A phenylalanine on a glutamate-rich helix marked the site on the target, a DUF6362 domain-containing protein from Rhodobacterales. The binder was a nanobody. Every structure and every effect on binding described here was computed, not measured.

Target sequence: MTDWTPDLVEERLAEAAFVLKRLPEPRRQGYFSTWPEMVYSFADKVGQEPRPMRVLPSPLAISRMEETLTWTACLEPIDGKIVWMKAHGERWKEICWAVGLQRSAAHQHWQFGISVIALTLNRRRFNRNMSKRRVIELAAGA

Starting nanobody: DVQLQESGGGLVQAGGSLRLSCAASGSILDFARMGWWRQAPGKEREFVARILQSGSIRLADSVKGRFTISIDSAENTLALQMNRLKPEDTAVYYCFAFGLSEYWGQGTQVTVSS

A model of the two together, with the target as the first chain:
């Protein structure tokens, strides 16, 4: 039985963002039309990047991306936006500007977001009244 | 298609250092993550280190403080600096990358004599 950690969640989110921006335009738009609004907003920005190569993503890479794209459904919109912007490789300066937060707050939202995903994937319950720090500690096994 | 080629392996005395390099046939920045795994004789392949496009690094506990992973964009290579080597570090070291597919190098032998 695989235990998800925030590190593993971060890896899969980054992988999914990488694959998504390298899909052919028609297939990329099909995914956007069925996804939550925050994922669709992020994907619109990704869709403006140049197509980098002749090789299409493998069936494995696409399958893993599709699974991962469902993960942020459990997050509040601001947390999902931060998580996906970070997965896309946006600099913290740009993330902070986009969400109206200072760097330390934006970073905490990111840590919280990947921790919530990890707990949800592990089928671990947590109280929504818990502080972000407490949730982060719980996902790390503290 | 993408090919990965490791170099820098060899024989070294315990306490010594080696630097492994992994050259990619495409841009080193065309991967979501890159890293190193190793396999000792008779054992399963084990994780050593990986770096994400963001620069985020994870190292196996057994190599923390001794190994450093980095990308050299000027040389278009992934590097693994291995310091204070121990006989238990003896293995074939494989470069790997995840991007549009999963890619593995052929491996380079590292042997640490006692």
């Amino acid at each position: 039985m695989t235990d998800w950690t925030p590190d593993l969640v971060e890896e899969r989110l980054a992988e999914a963002a990488f694959v998504l921006k390298r899909l052919p335009e028609p297939r990329r738009q099909g995914y956007f039309s069925t996804w939550p609004e925050m994922v669709y907003s992020f994907a619109d920005k990704v869709g403006q990047e140049p197509r980098p190569m002749r090789v299409l993503p493998s069936p494995l890479a696409i399958s893993r991306m599709e699974e991962t794209l469902t993960w942020t459904a459990c997050l509040e919109p601001i947390d999902g936006k931060i998580v996906w912007m970070k997965a896309h490789g946006e600099r913290w300066k740009e993330i902070c500007w986009a969400v109206g937060l200072q760097r330390s707050a934006a970073h905490q939202h990111w840590q919280f977001g990947i921790s919530v995903i990890a707990l949800t994937l592990n089928r671990r319950r947590f109280n929504r009244n818990m502080s972000k720090r407490r949730v982060i500690e719980l996902a790390a096994g503290a | 298609d993408v090919q990965l080629q490791e170099s820098g392996g060899g024989l070294v005395q315990a306490g010594g250092s080696l630097r492994l390099s992994c050259a990619a046939s495409g841009s080193i920045l065309d991967f979501a993550r890159m890293g190193w795994w190793r396999q000792a004789p008779g054992k399963e392949r084990e994780f050593v280190a990986r770096i994400l496009q963001s620069g985020s690094i994870r190292l196996a506990d057994s190599v923390k403080g001794r190994f450093t992973i980095s990308i050299d964009s000027a040389e278009n290579t992934l590097a693994l600096q291995m310091n204070r080597l121990k006989p238990e570090d003896t293995a074939v070291y494989y470069c790997f990358a995840f991007g549009l597919s999963e890619y593995w190098g052929q491996g380079t032998q590292v042997t640490v004599s006692s």

Numbering ran sequentially along each chain, not by an antibody scheme. The phenylalanine was target F18, preceded on its helix by D7, E10, E11 and E15. The binder's CDR1 and CDR2 loops faced this helix, and CDR3 also reached the target loop from V55 to S58. Each mutant was made from the parent, meaning the best binder so far.

The first mutant carried L29T, R33N and G99S. In CDR1, L29 had no steady contact, while R33 formed a salt bridge with target E15 but lay near target R64. G99 in CDR3 grazed target F18, V19 and A61. The mutant was predicted to bind far more tightly and became the parent. T29 stayed off the target, N33 hydrogen-bonded to target E15, and S99 rested on target F18. Binder F98 reached target V19, and binder E102 paired with target R64. Relief of repulsion between the arginines may have helped, though no replacement was tested alone.

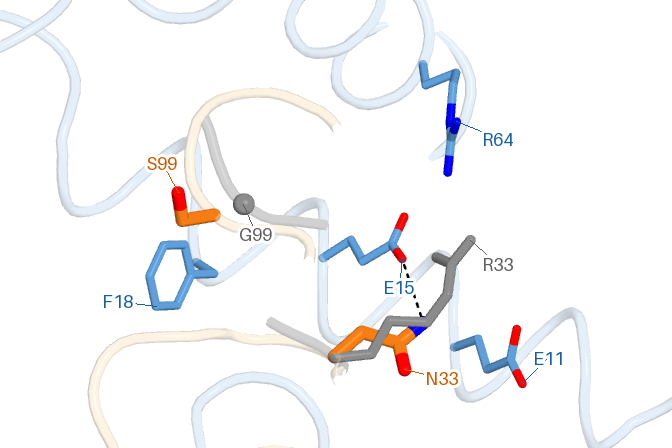
R33N and G99S near target E11, E15, F18 and R64, with old side chains gray, new ones orange and target residues blue. Throughout, dashed lines are the polar contacts of just the one model drawn; a bond that most other predictions lack is treated as absent in the text.

R50K was paired with S99G. R50 in CDR2 formed salt bridges with target E10 and E11, and S99 touched target F18. The predicted effect was strongly negative, and the mutant could not be placed reliably on the target. Lysine kept the charge but perhaps could not span neighboring glutamates as arginine's broad guanidinium group did.

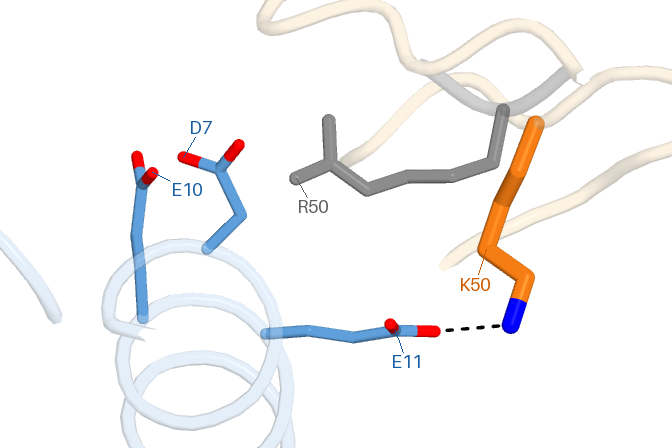
R50K beside target D7, E10 and E11.

Next came L52R, S56D and S99T. In CDR2, L52 lay against target E10 and E11 and S56 hydrogen-bonded to target E10, while S99 met target F18. Together they were predicted to be highly deleterious, leaving no dependable complex. Aspartate may have repelled target E10, and arginine may have crowded the helix despite its complementary charge.

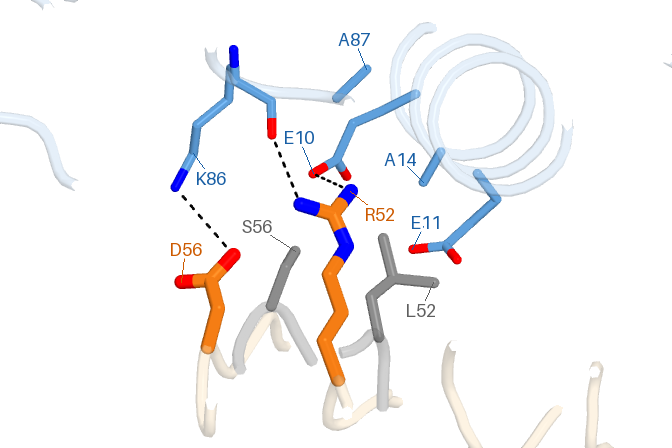
L52R and S56D with target E10, E11, A14, K86 and A87.

T29Y, N33I and S99G changed a residue with no steady contact, the hydrogen-bond partner of target E15, and the serine on target F18. This mutant was predicted to bind far worse, with its position unresolved. Isoleucine's side chain cannot hydrogen-bond, which plausibly made it a poor neighbor for a glutamate.

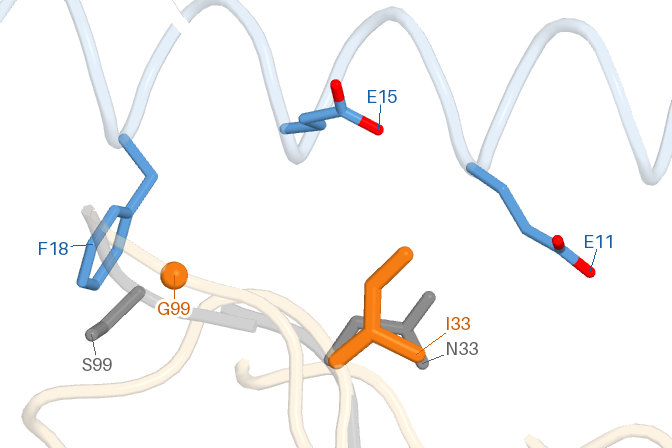
N33I and S99G near target E11, E15 and F18.

F98Y and E102K both fell in CDR3, where F98 packed against target E15, V19 and A61, and E102 paired with target R64. They were predicted to be very harmful. Y98 kept only target E15, K102 had no steady partner, and binder N33 lost its packing on target E15. A new salt bridge from binder R58 to target D7 did not make up for this. Reduced packing and a positive charge near target R64 were both plausible causes.

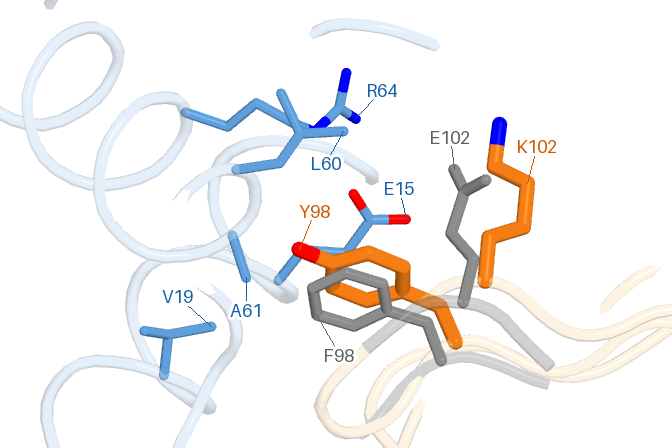
F98Y and E102K among target E15, V19, A61 and R64.

L52I and F98H replaced the leucine on target E10 and E11 and the ring on target E15, V19 and A61. Much weaker binding was predicted, and no convincing arrangement emerged. Isoleucine's branching near the backbone or histidine's smaller, polar ring might have spoiled the fit.

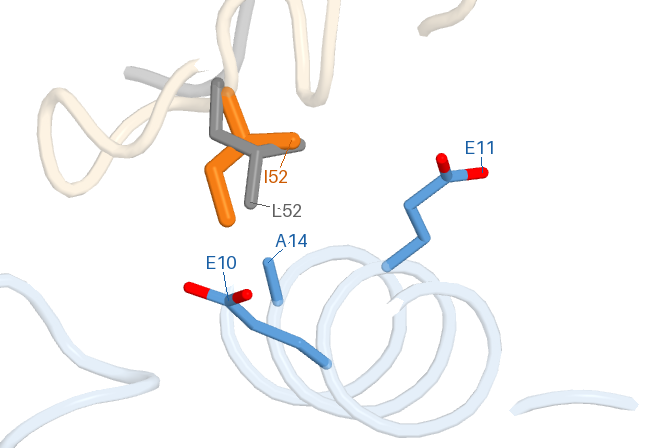
L52I beside target E10, E11 and A14.

S54Y came with L100I. S54 in CDR2 only brushed target K86, while L100 in CDR3 lay on target R22, V55 and P57 and bonded backbone to backbone with target S58. The pair was predicted to be beneficial and was carried forward. Y54 hydrogen-bonded to target E10 and packed against target E10, K86, A87 and G89. I100 kept the backbone bond and traded target R22 for L56, and binder N33 gained packing on target E11. The tyrosine's added surface seemed the likelier source of the gain, though it was not isolated.

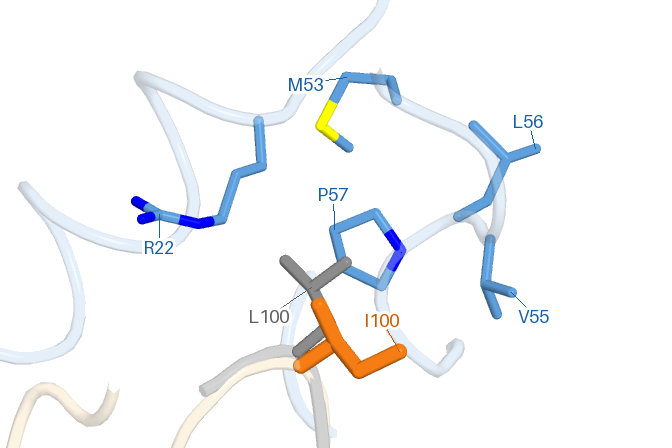
L100I with target R22, V55, L56 and P57.

F98R, S99G and I100L were then made together. F98 touched target E15, V19 and A61, S99 touched target F18, and I100 lay along the target loop. The mutant was predicted to bind better and became the parent. R98 formed salt bridges with target E11 and E15, G99 made only light contact, and L100 packed against target F18, R22, V55 and P57. R98 also sat near target R64, which lost its salt bridge with binder E102. Pairing with the glutamates may have outweighed those costs, so a positive charge near target R64 was not always prohibitive.

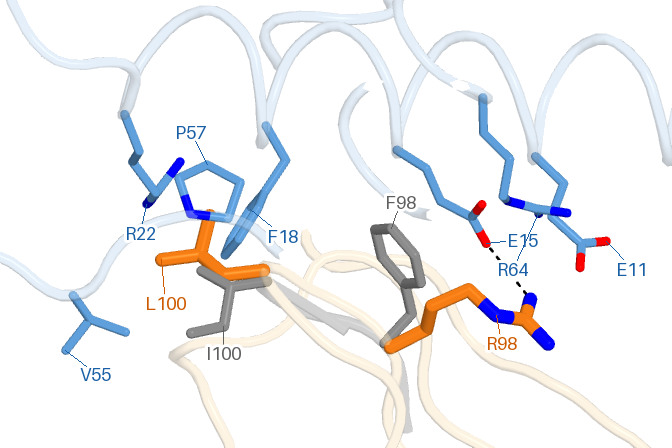
I100L and F98R among target E11, E15, F18, R22, V55, P57 and R64.

D30E and L100K altered a CDR1 residue that skimmed target F18 and the leucine lying between target F18 and the target loop. The predicted effect was sharply negative. E30 remained peripheral, K100 kept only target P57 and a hydrogen bond to target S58, and binder N33 lost its packing on target E11. A charged side chain probably suited this largely nonpolar patch poorly, especially beside target R22.

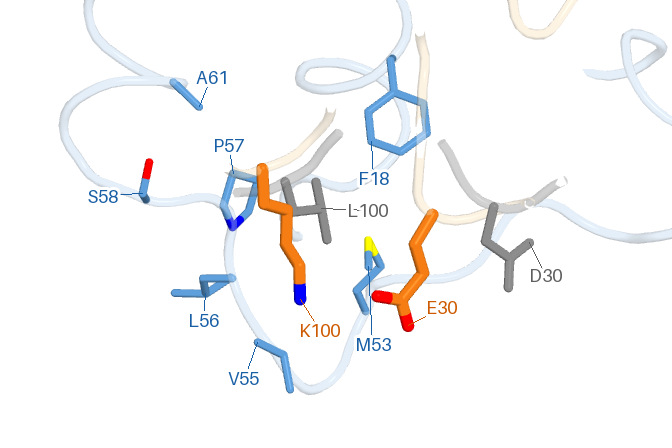
L100K and D30E near target F18, V55, P57 and S58.

Another mutant combined A32Y, S56K and L100M. A32 in CDR1 sat on target E15 and F18, S56 bonded to target E10, and L100 linked the target's helix and loop. It was predicted to bind far more weakly. Y32 added target A14, K56 formed a salt bridge with target E10, and M100 still packed broadly. However, position 100 lost its hydrogen bonds to target S58, and binder N33 lost those to target E11 and E15. The longer side chains may have pushed these polar groups out of alignment.

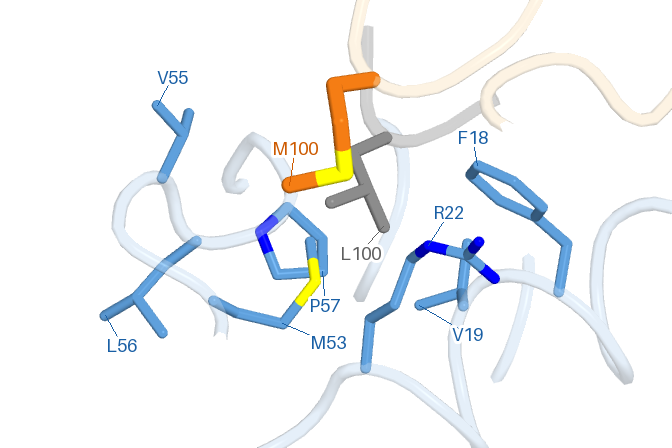
L100M with target F18, R22, V55, L56 and P57.

R50K, L52S and S101P involved the arginine and leucine on target E10 and E11, and a CDR3 serine that grazed target S58. They were predicted to be severely deleterious, and no trustworthy complex was obtained. The hold on the glutamates may have loosened, or proline may have distorted the backbone beside binder L100.

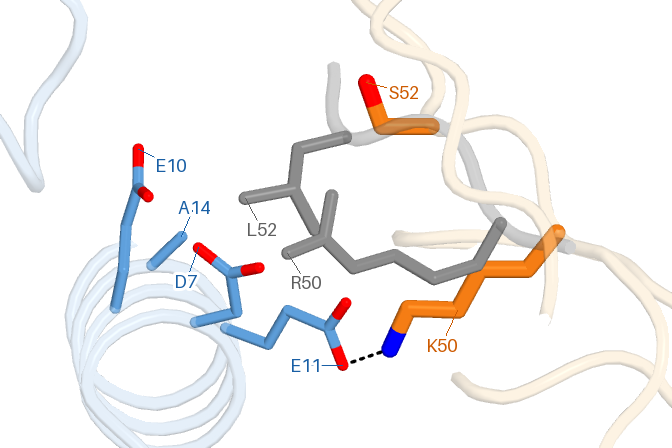
R50K and L52S beside target D7, E10, E11 and A14.

F31Y, S56N and S101R followed. F31 in CDR1 lightly touched target F18, S56 bonded to target E10, and S101 brushed target S58. This mutant was predicted to bind worse. Y31 stayed marginal, N56 kept the hydrogen bond, and R101 reached target V55 and the backbone of target L56. Meanwhile binder R50 lost its salt bridge with target E10, and binder L100 lost a hydrogen bond to target S58. New contacts at the edge seemed to have come at the expense of central ones.

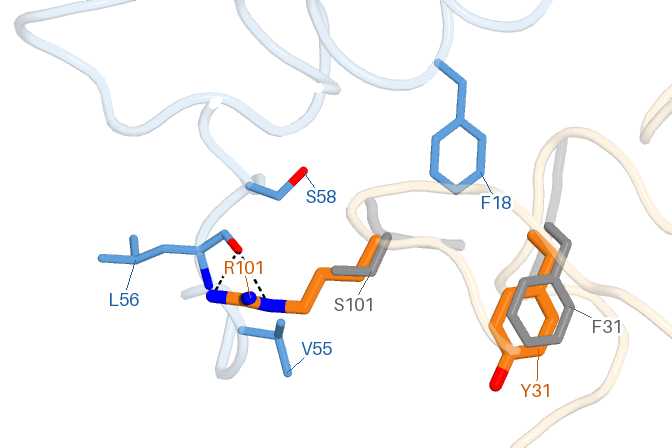
S101R and F31Y near target F18, V55, L56 and S58.

R50D, S56A and G99N replaced the arginine paired with target E10 and E11, the serine bonded to target E10, and the glycine close to target F18, V19 and A61. The combination was predicted to be very harmful, and its placement was uncertain. Aspartate was probably repelled by the acidic helix, and alanine had no hydroxyl to offer.

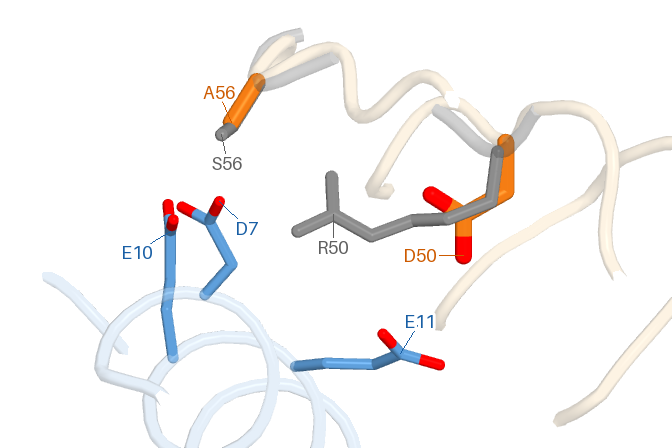
R50D and S56A laid onto the parent's pose, with target D7, E10 and E11.

L52H and G99S changed the leucine against target E10 and E11 and the glycine near target F18. Binding was predicted to be much worse, with no settled orientation. Because S99 had been tolerated in earlier parents, suspicion fell on histidine, whose rigid ring might not have fitted the leucine's space.

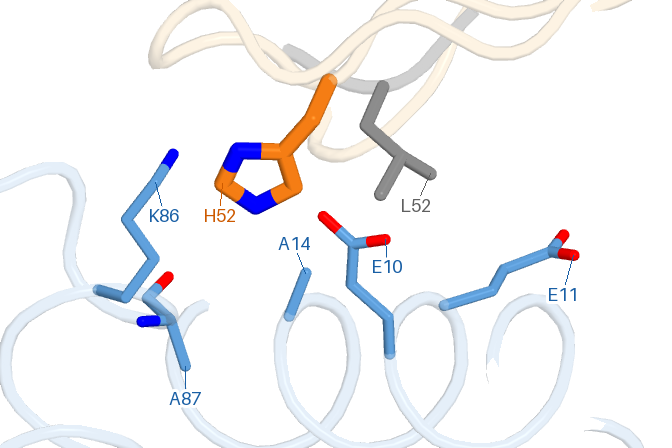
L52H with target E10, E11, A14, K86 and A87.

R50L, L52I and S56T all affected CDR2 residues gathered around target E10 and E11. The predicted effect was strongly negative. I52 and T56 kept their predecessors' contacts, and binder Y54 gained target K21 and H88. L50 still touched target E11 but could form no salt bridges, and binder N33 lost its hydrogen bonds to target E11 and E15. Packing apparently could not stand in for polar pairing.

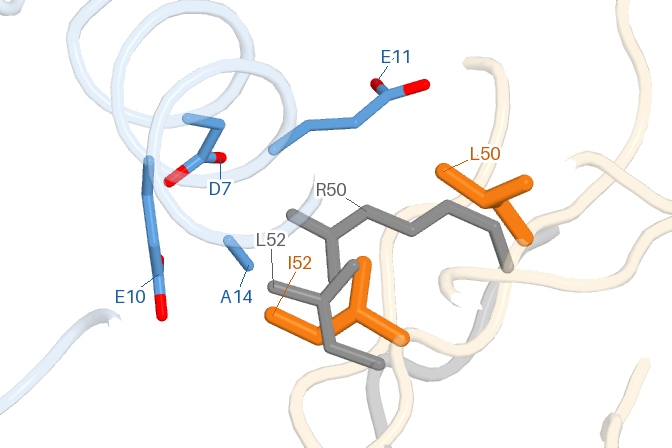
L52I and R50L beside target D7, E10, E11 and A14.

L52Q and Q53S replaced CDR2 neighbors, the former resting on target E10 and E11 and the latter on target F18. The mutant was predicted to bind far more weakly. Lost packing along the helix was a possible cause, but the complex was too uncertain for contacts to explain the result.

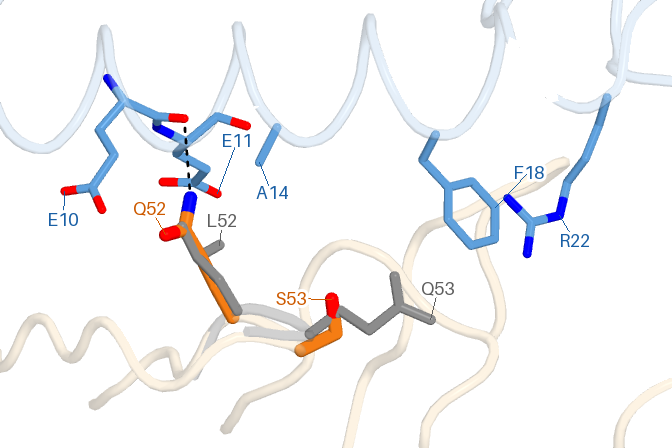
L52Q and Q53S near target E10, E11, A14, F18 and R22.

The best design overall was the parent established by F98R, S99G and I100L. It differed from the start by L29T, R33N, S54Y and F98R, since positions 99 and 100 had reverted. Its interface was modelled with confidence, and it was predicted to bind far better than the starting nanobody.

Final nanobody: DVQLQESGGGLVQAGGSLRLSCAASGSITDFANMGWWRQAPGKEREFVARILQYGSIRLADSVKGRFTISIDSAENTLALQMNRLKPEDTAVYYCFARGLSEYWGQGTQVTVSS

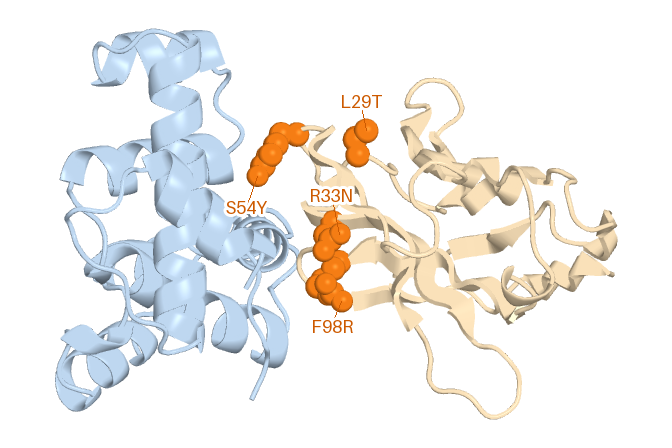
The final complex, with the target pale blue, the binder pale orange and side chains that differ from the start as orange spheres.

Overall, the predictions favored a binder that met the target's acidic helix with well-placed charges and hydrogen-bond donors. Arginines at binder positions 50, 58 and 98 together engaged target E10, E11 and E15, supported by asparagine at 33 and serine at 56. Packing came from a small alanine at 32 and glutamine at 53 against target F18, leucine at 52 against the glutamates, and tyrosine at 54 reaching target K86, A87 and G89. Binder position 100 was best served by leucine or isoleucine, with its backbone bonded to target S58, while 99 accommodated glycine or serine.

The predictions disfavored mutants that replaced binder R50 or L52, even conservatively, set acidic side chains against target E10 and E11, or put lysine at binder position 100. They also disfavored added bulk that came with the loss of hydrogen bonds at binder positions 33 and 100. Because replacements always came in groups, these preferences for single positions remained inferences.